The target is a HEPN AbiU2-like domain-containing protein from Gammaproteobacteria: MNKETEKILNDLKLSIDEAARHREIWWELGVSENRTKFKKEFESEEYNYYLHASYEAHSLAMLLALGRIFDNDSRSSSIRSLKDNLTANGHTRIVDIISQSLHSYSTSVQKVLDIRSKIIAHTDMRYDDRSVLRDNSLSPDEIKDLIFAVRETYYVVLRHFFLNTKQHPDGSFGESAIKVLTKLQA

The starting design is a 69-residue minibinder: GGSGEEAEEEDKKFYLFLFNTLMFVDFLFDNGELKLSDEDFNKFYEELIDSENIPDVIAIVEKYFAKAA

In silico complex, binder last:
């Protein structure tokens, strides 16, 4: 495996980890049943500004990380640039596997790219993430499934090259968010 | 005759099966439920990646599961 492919894989790891971590926190602050369970805290004048701002910041960071992962710019580290470099180095079987594993998510990917374009075009405007997701028909489950799919695809590529495939801490960021909410409740 | 759409559908079924198999064996190995050395697991994984159809995938799985027993 050449150094350019190795750099792309290292950069993708960072972007995938960012998307996954921010999704965990975003999920617990705005998607899960915690909105009901911690309703008092989410409606509290003491905490609601922070909780809403935190929710929006994590959703934005998650969407921008996904935008990098699926970026079409040849200079960026993305699934596309990974496939291009693997193809150029004769790894056609693994390119086929990457393409097929992500094929069913092509609509979700396009929605993420459309959202990113809207965010970039309106840098002076703050978008409510709920409106952005709703207006582009991108569900929380679609985001969760897309992140899972790209992470698993990334692991397949690492295993193909006999690289370390250490598992990410599953749920740790979400559990930490719940611990914060619980502390506010005390 | 006009088997282009059928061929694409069969390829889609194959790659879905292969991808799910790769995820499943990776899970088993990481959890210590598949008793193979790192070297043997790497060979197993590469044979799966190089497989061309579902019967090949099944045969490869059976081979390495027997070795792990």
């Amino acid at each position: 495996m050449n150094k350019e492919t190795e750099k792309i894989l290292n950069d993708l790891k960072l972007s995938i980890d960012e998307a996954a971590r921010h999704r965990e926190i975003w999920w617990e602050l705005g998607v899960s049943e915690n909105r009901t369970k911690f309703k008092k805290e989410f409606e509290s004048e003491e905490y609601n500004y922070y909780l809403h701002a935190s929710y929006e910041a994590h959703s934005l960071a998650m969407l921008l990380a996904l935008g990098r992962i699926f970026d079409n710019d040849s200079r960026s580290s993305s699934i596309r640039s990974l496939k291009d470099n693997l193809t150029a180095n004769g790894h056609t079987r693994i390119v086929d596997i990457i393409s097929q594993s992500l094929h069913s998510y092509s609509t979700s990917v396009q929605k993420v790219l459309d959202i990113r374009s809207k965010i970039i075009a309106h840098t002076d405007m703050r978008y409510d993430d709920r409106s952005v997701l709703r207006d582009n028909s991108l569900s929380p489950d679609e985001i969760k499934d897309l992140i899972f799919a790209v992470r698993e695809t990334y692991y397949v590529v690492l295993r193909h090259f006999f690289l370390n495939t250490k598992q990410h801490p599953d749920g740790s960021f979400g559990e930490s968010a719940i611990k914060v909410l619980t502390k506010l409740q005390a | 005759g006009g088997s282009g759409e059928e061929a694409e559908e069969e390829d889609k079924k194959f790659y879905l099966f292969l991808f799910n198999t790769l995820m499943f064996v990776d899970f088993l190995f990481d959890n210590g439920e598949l008793k193979l050395s790192d070297e043997d697991f790497n060979k197993f994984y590469e044979e799966l990646i190089d497989s061309e159809n579902i019967p090949d995938v099944i045969a490869i799985v059976e081979k390495y599961f027997a070795k792990a027993a």

The site spans two helical stretches of the target, with hydrophobic I97 and V156 among polar residues such as R93, D96, Q100, E152, R159 and H160. The binder meets it with two helices. Below, every residue numbered above 69 is the target's, and the rest are the binder's.

Nothing here is measured in a lab: the structures and the effects are all computed predictions. Each trial modifies the best design so far, called the template, and is compared with it.

What happens with Y45V, in the binder's second helix?

Prediction: The modelled interaction gets much weaker. Y45 lies against the target's V156 and R159, whereas the valine variant cannot be placed reliably. Valine probably lacks the reach and broad face of the ring.

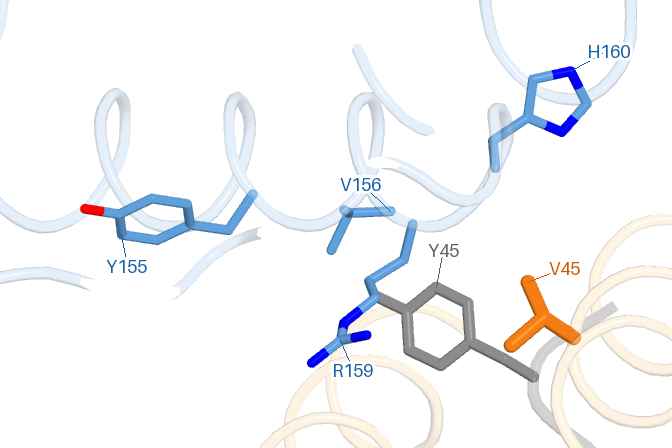
Y45V near target V156 and R159, with the old side chain gray, the new one orange and target residues blue. Only one of the repeated predictions is pictured each time, with dashes for its possible hydrogen bonds; the text follows the consensus of the predictions, so the two can differ.

How does I49L, a turn further along, compare?

Prediction: It comes out far behind. I49 touches I97 while its backbone hydrogen-bonds to R93, and with leucine the binding arrangement becomes uncertain. The two side chains are equal in size, so branching may be what matters.

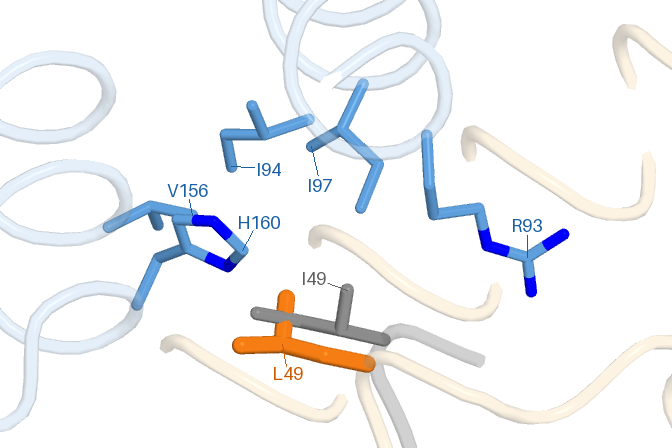
I49L beside target R93, I94 and I97.

What does a larger ring do, with F41W in the same helix?

Prediction: It underperforms in silico. F41 rests against R159, but the tryptophan variant has no dependable placement. The extra bulk may fit poorly, though the contacts cannot confirm this.

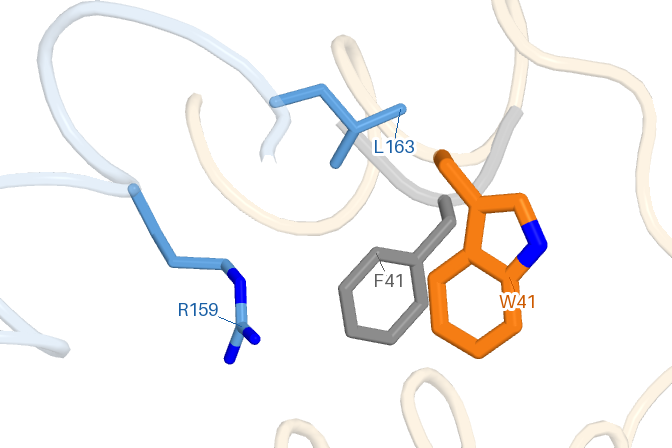
F41W near target R159 and L163.

And D11Y, in the first helix?

Prediction: This substitution is expected to enhance affinity. D11 has no consistent partner on the target, while Y11 reaches Q100. The longer aromatic side chain plausibly extends the contact surface. D11Y joins the template.

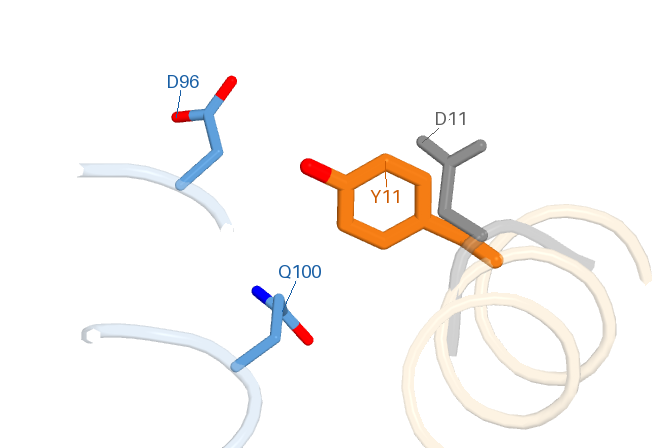
D11Y with target D96 and Q100.

What follows from I49H?

Prediction: It is strongly disfavored by the calculation. In this template, I49 contacts both I97 and H160 and keeps its backbone bond to R93. The histidine variant yields no trustworthy complex, suggesting that a flat, polar ring is a poor substitute for a branched hydrocarbon here.

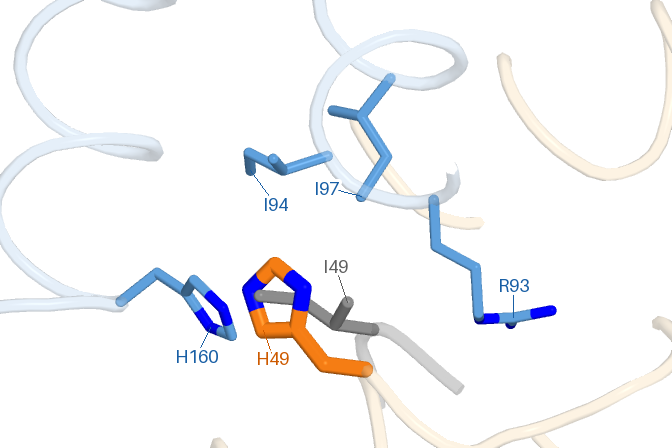
I49H among target R93, I97 and H160.

How do two substitutions fare together, in F41Q+I49H?

Prediction: The pair falls far behind. The template sets F41 against R159 and I49 against I97 and H160, but the variant's position is unresolved. I49H alone already carries a large penalty, so the effect of F41Q cannot be read.

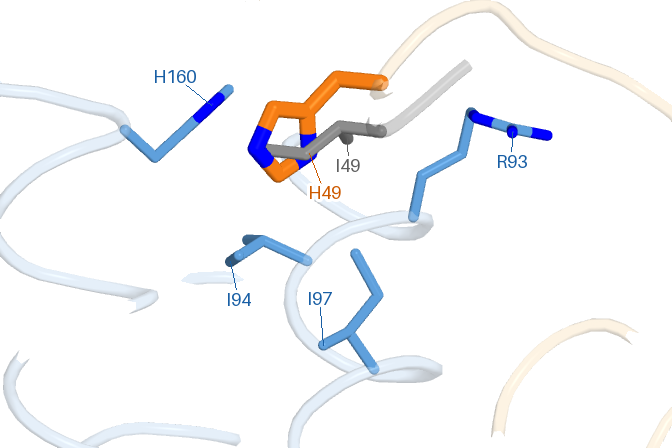
The I49H substitution of the pair, near target R93, I97 and H160.

What comes of removing a charge from the first helix with D26S?

Prediction: The modelled interaction is about unchanged. D26 forms a salt bridge with R159, which serine only grazes. Elsewhere, hydrogen bonds appear from Y15 to D96 and from Y45 to the V156 backbone, while I49 loses I97. These shifts may cancel out. The template keeps D26.

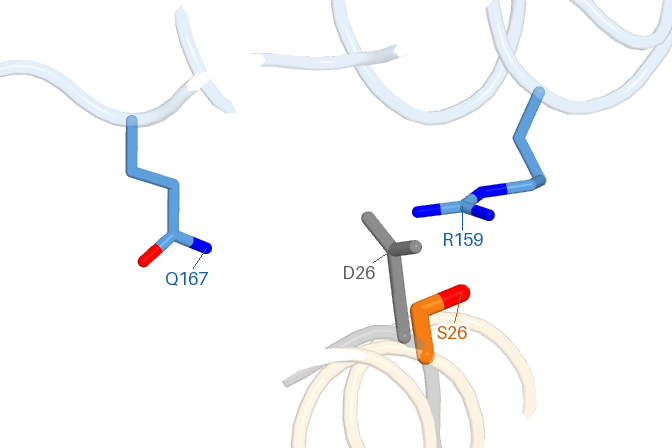
D26S near target R159 and Q167.

What about F19W, in the middle of the interface?

Prediction: It is expected to reduce affinity sharply. F19 spans both target helices, touching S101, E152, T153 and V156. Tryptophan retains only S101 and E152, so the bigger ring apparently cannot settle into the same space.

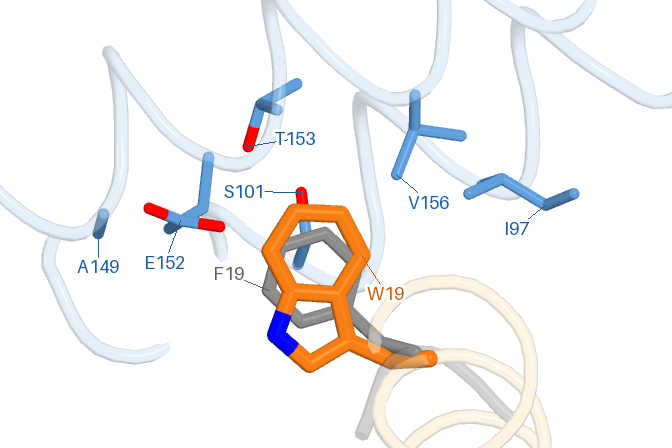
F19W among target S101, E152, T153 and V156.

Where does F29D, late in the first helix, leave the design?

Prediction: It underperforms badly in silico. F29 only brushes R159, and although aspartate could in principle pair with arginine, no reliable complex emerges. So slight a contact does not explain the loss; phenylalanine may support the binder's own fold.

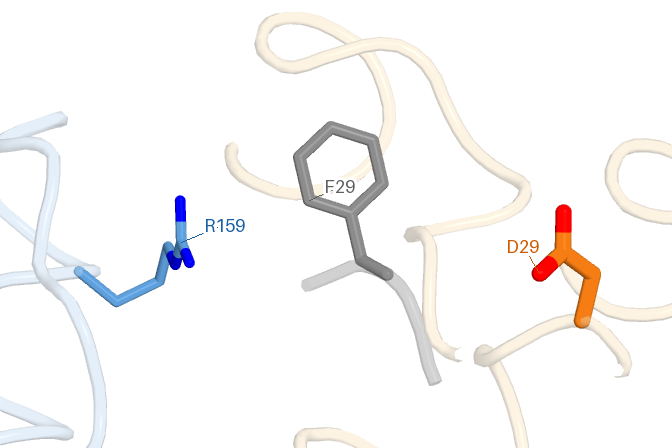
F29D laid onto the template's pose, beside target R159.

How does an aliphatic side chain serve, with F19I?

Prediction: The modelled interaction gets weaker. Isoleucine touches Q100 and S101 but gives up E152, T153 and V156. The binder's L22 also loses V156, although M23 gains F148. Taken with F19W, this suggests that phenylalanine has the shape to bridge the two target helices.

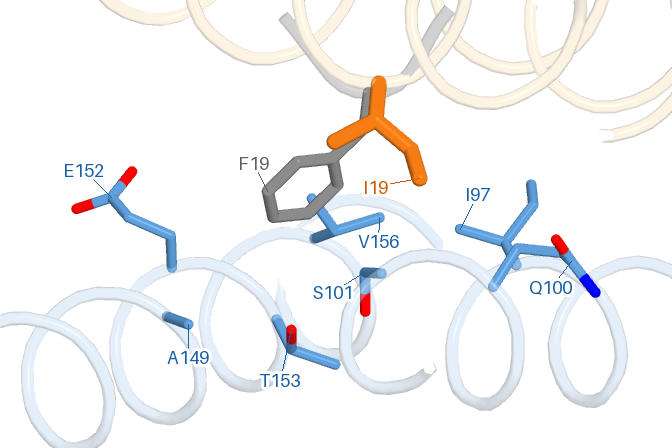
F19I with target Q100, S101, T153 and V156.

What is the effect of I49T?

Prediction: The calculation disfavors it heavily. Threonine keeps the backbone bond to R93 and the contact with I97, but no longer touches H160, which also loses its hydrogen bond from the binder's E46. Threonine branches as isoleucine does, so the position seems to need hydrophobic bulk as well as shape.

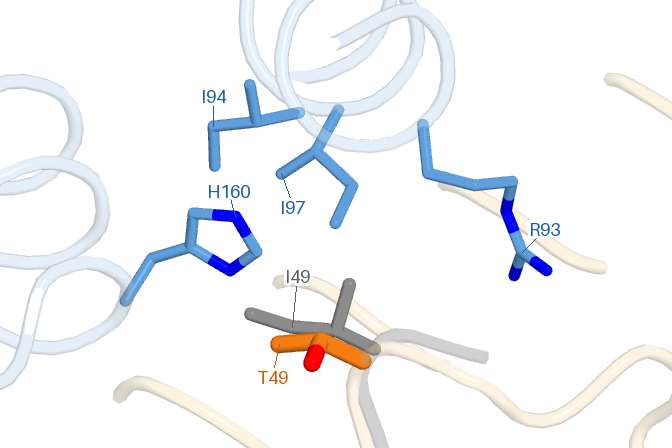
I49T next to target R93, I97 and H160.

And K12Q+F29L, both in the first helix?

Prediction: This variant comes out behind. K12 skims Q100 and H103, whereas glutamine settles against Q100; position 29 remains marginal to R159. Y11, Y15 and F19 gain contacts, but E46 and I49 both lose H160. That loss may outweigh the gains, though neither substitution can be singled out.

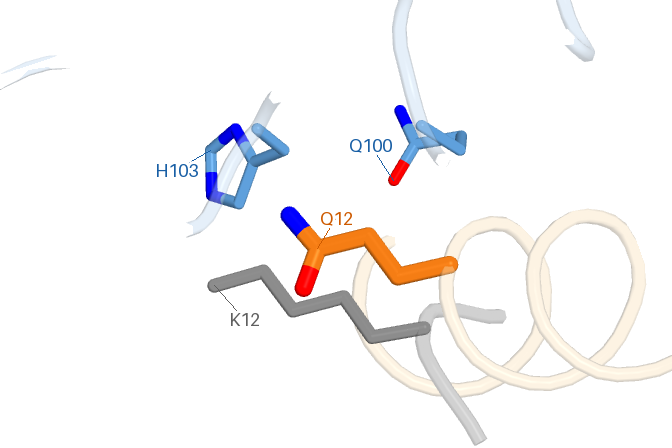
K12Q near target Q100 and H103.

What does D26A do?

Prediction: It is expected to reduce affinity. The salt bridge to R159 gives way to glancing contacts with Y155 and R159. Since serine is tolerated here, a polar group may matter more than the charge itself.

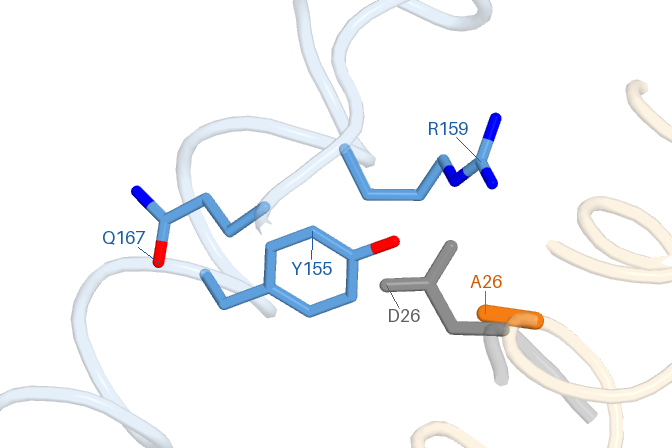
D26A with target Y155, R159 and Q167.

What happens when Y15I exchanges a ring for a branched chain?

Prediction: The modelled interaction gets much stronger. Isoleucine keeps tyrosine's contacts with D96, I97 and Q100 and adds R93. Nearby on the first helix, Y11 moves from Q100 to hydrogen-bond with D96, and K12 meets Q100, while L18 and I49 lose I97. The compact side chain may let this helix seat better. Y15I joins D11Y in the template.

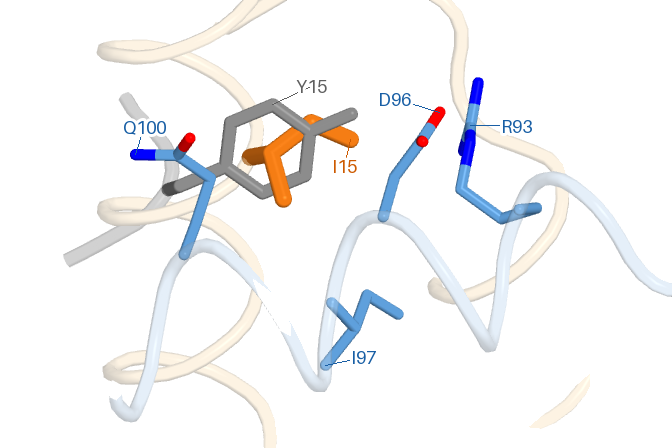
Y15I among target R93, D96, I97 and Q100.

How does L22F, two turns along, compare?

Prediction: It underperforms in silico. Leucine touches V156, and phenylalanine touches both V156 and I97. The added contact does not account for the result, although the ring might crowd the center of the interface.

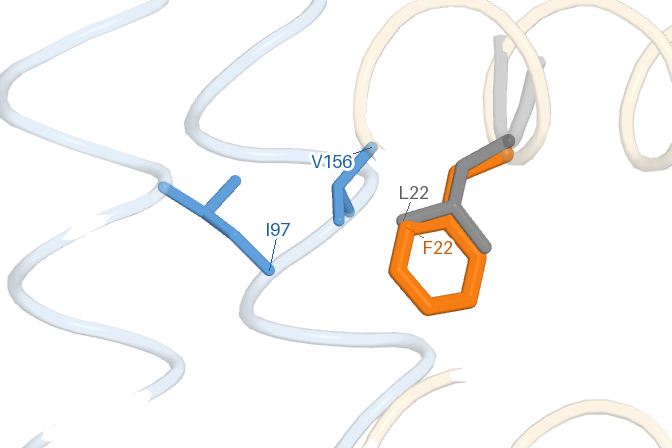
L22F beside target I97 and V156.

What about D38Q, early in the second helix?

Prediction: It comes out about level. D38 makes no lasting contact with the target, while glutamine reaches N164 in a loop. This peripheral contact seems to add little, and the substitution is not kept.

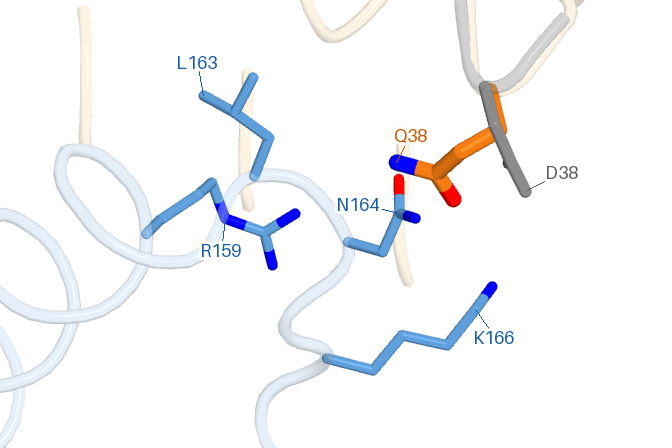
D38Q near target L163, N164 and K166.

What follows from adding a charge nearby with N42D?

Prediction: Expected affinity stays much the same. Position 42 loses its contact with L163, and the binder's M23 loses F148, while D30 gains a salt bridge to K166. The exchange may be roughly even. The template keeps N42.

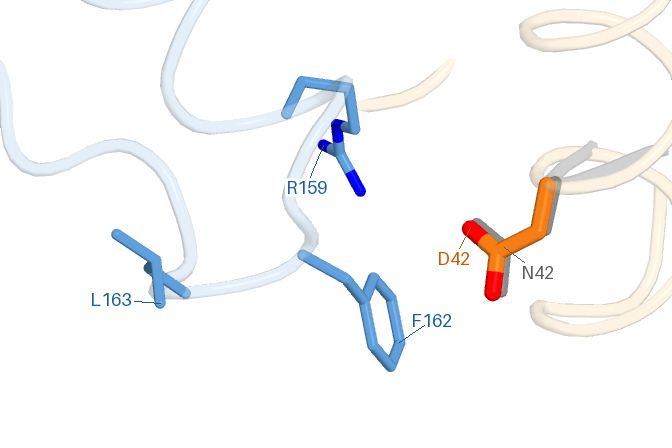
N42D with target R159, F162 and L163.

How does M23V+D26S fare in the first helix?

Prediction: The pair outperforms the template in silico and is kept. Valine retains methionine's contact with E152 but not F148. S26 replaces the salt bridge with a hydrogen bond to R159 and lies against it, and Y45 gains a hydrogen bond to the V156 backbone. Two smaller side chains may allow a closer fit. D26S alone is neutral on an earlier template and M23V is never tried alone, so the credit belongs to the pair.

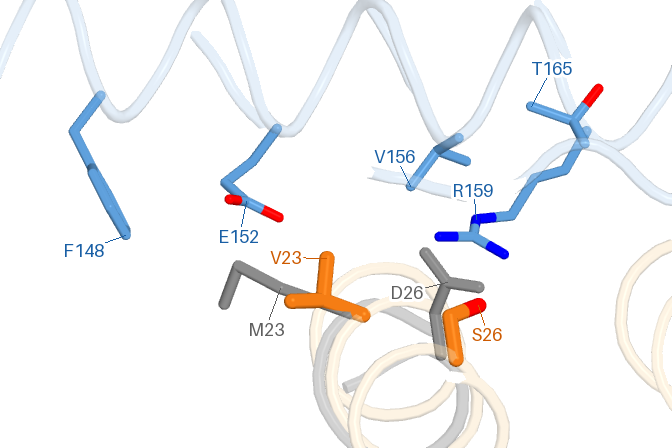
M23V+D26S near target F148, E152, V156 and R159.

The best design carries D11Y+Y15I+M23V+D26S and comes out far ahead of the start in the prediction, with a confidently modelled interface: GGSGEEAEEEYKKFILFLFNTLVFVSFLFDNGELKLSDEDFNKFYEELIDSENIPDVIAIVEKYFAKAA

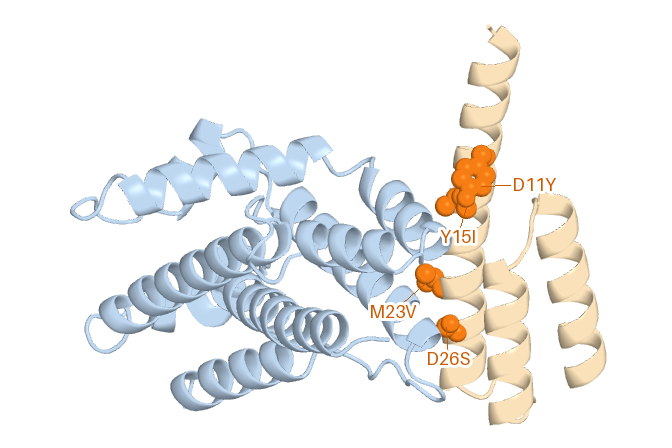
The whole final complex, with the target pale blue, the binder pale orange and side chains that differ from the start as orange spheres.

What, then, does this target want from a binder? On the binder's first helix, the predictions favor hydrophobic side chains of closely matched size: isoleucine at 15 against the target's R93 to Q100 stretch, phenylalanine at 19 across both target helices, and leucine at 22 on V156. Tyrosine at 11 extends the interface to D96. Facing R159, they favor polar partners, with D30 supplying a salt bridge and serine at 26, in combination with valine at 23, a hydrogen bond.

On the second helix, the predictions favor keeping tyrosine at 45 against V156, R159 and H160, and isoleucine at 49 beside R93 and I94. The hydrogen bond from E46 to H160 also appears worth preserving, while positions 38 and 42 tolerate the polar exchanges tried. The changes to avoid, by these calculations, are larger rings at 19, 22 and 41, isoleucine at 19, alanine at 26, aspartate at 29, valine at 45, and leucine, histidine or threonine at 49.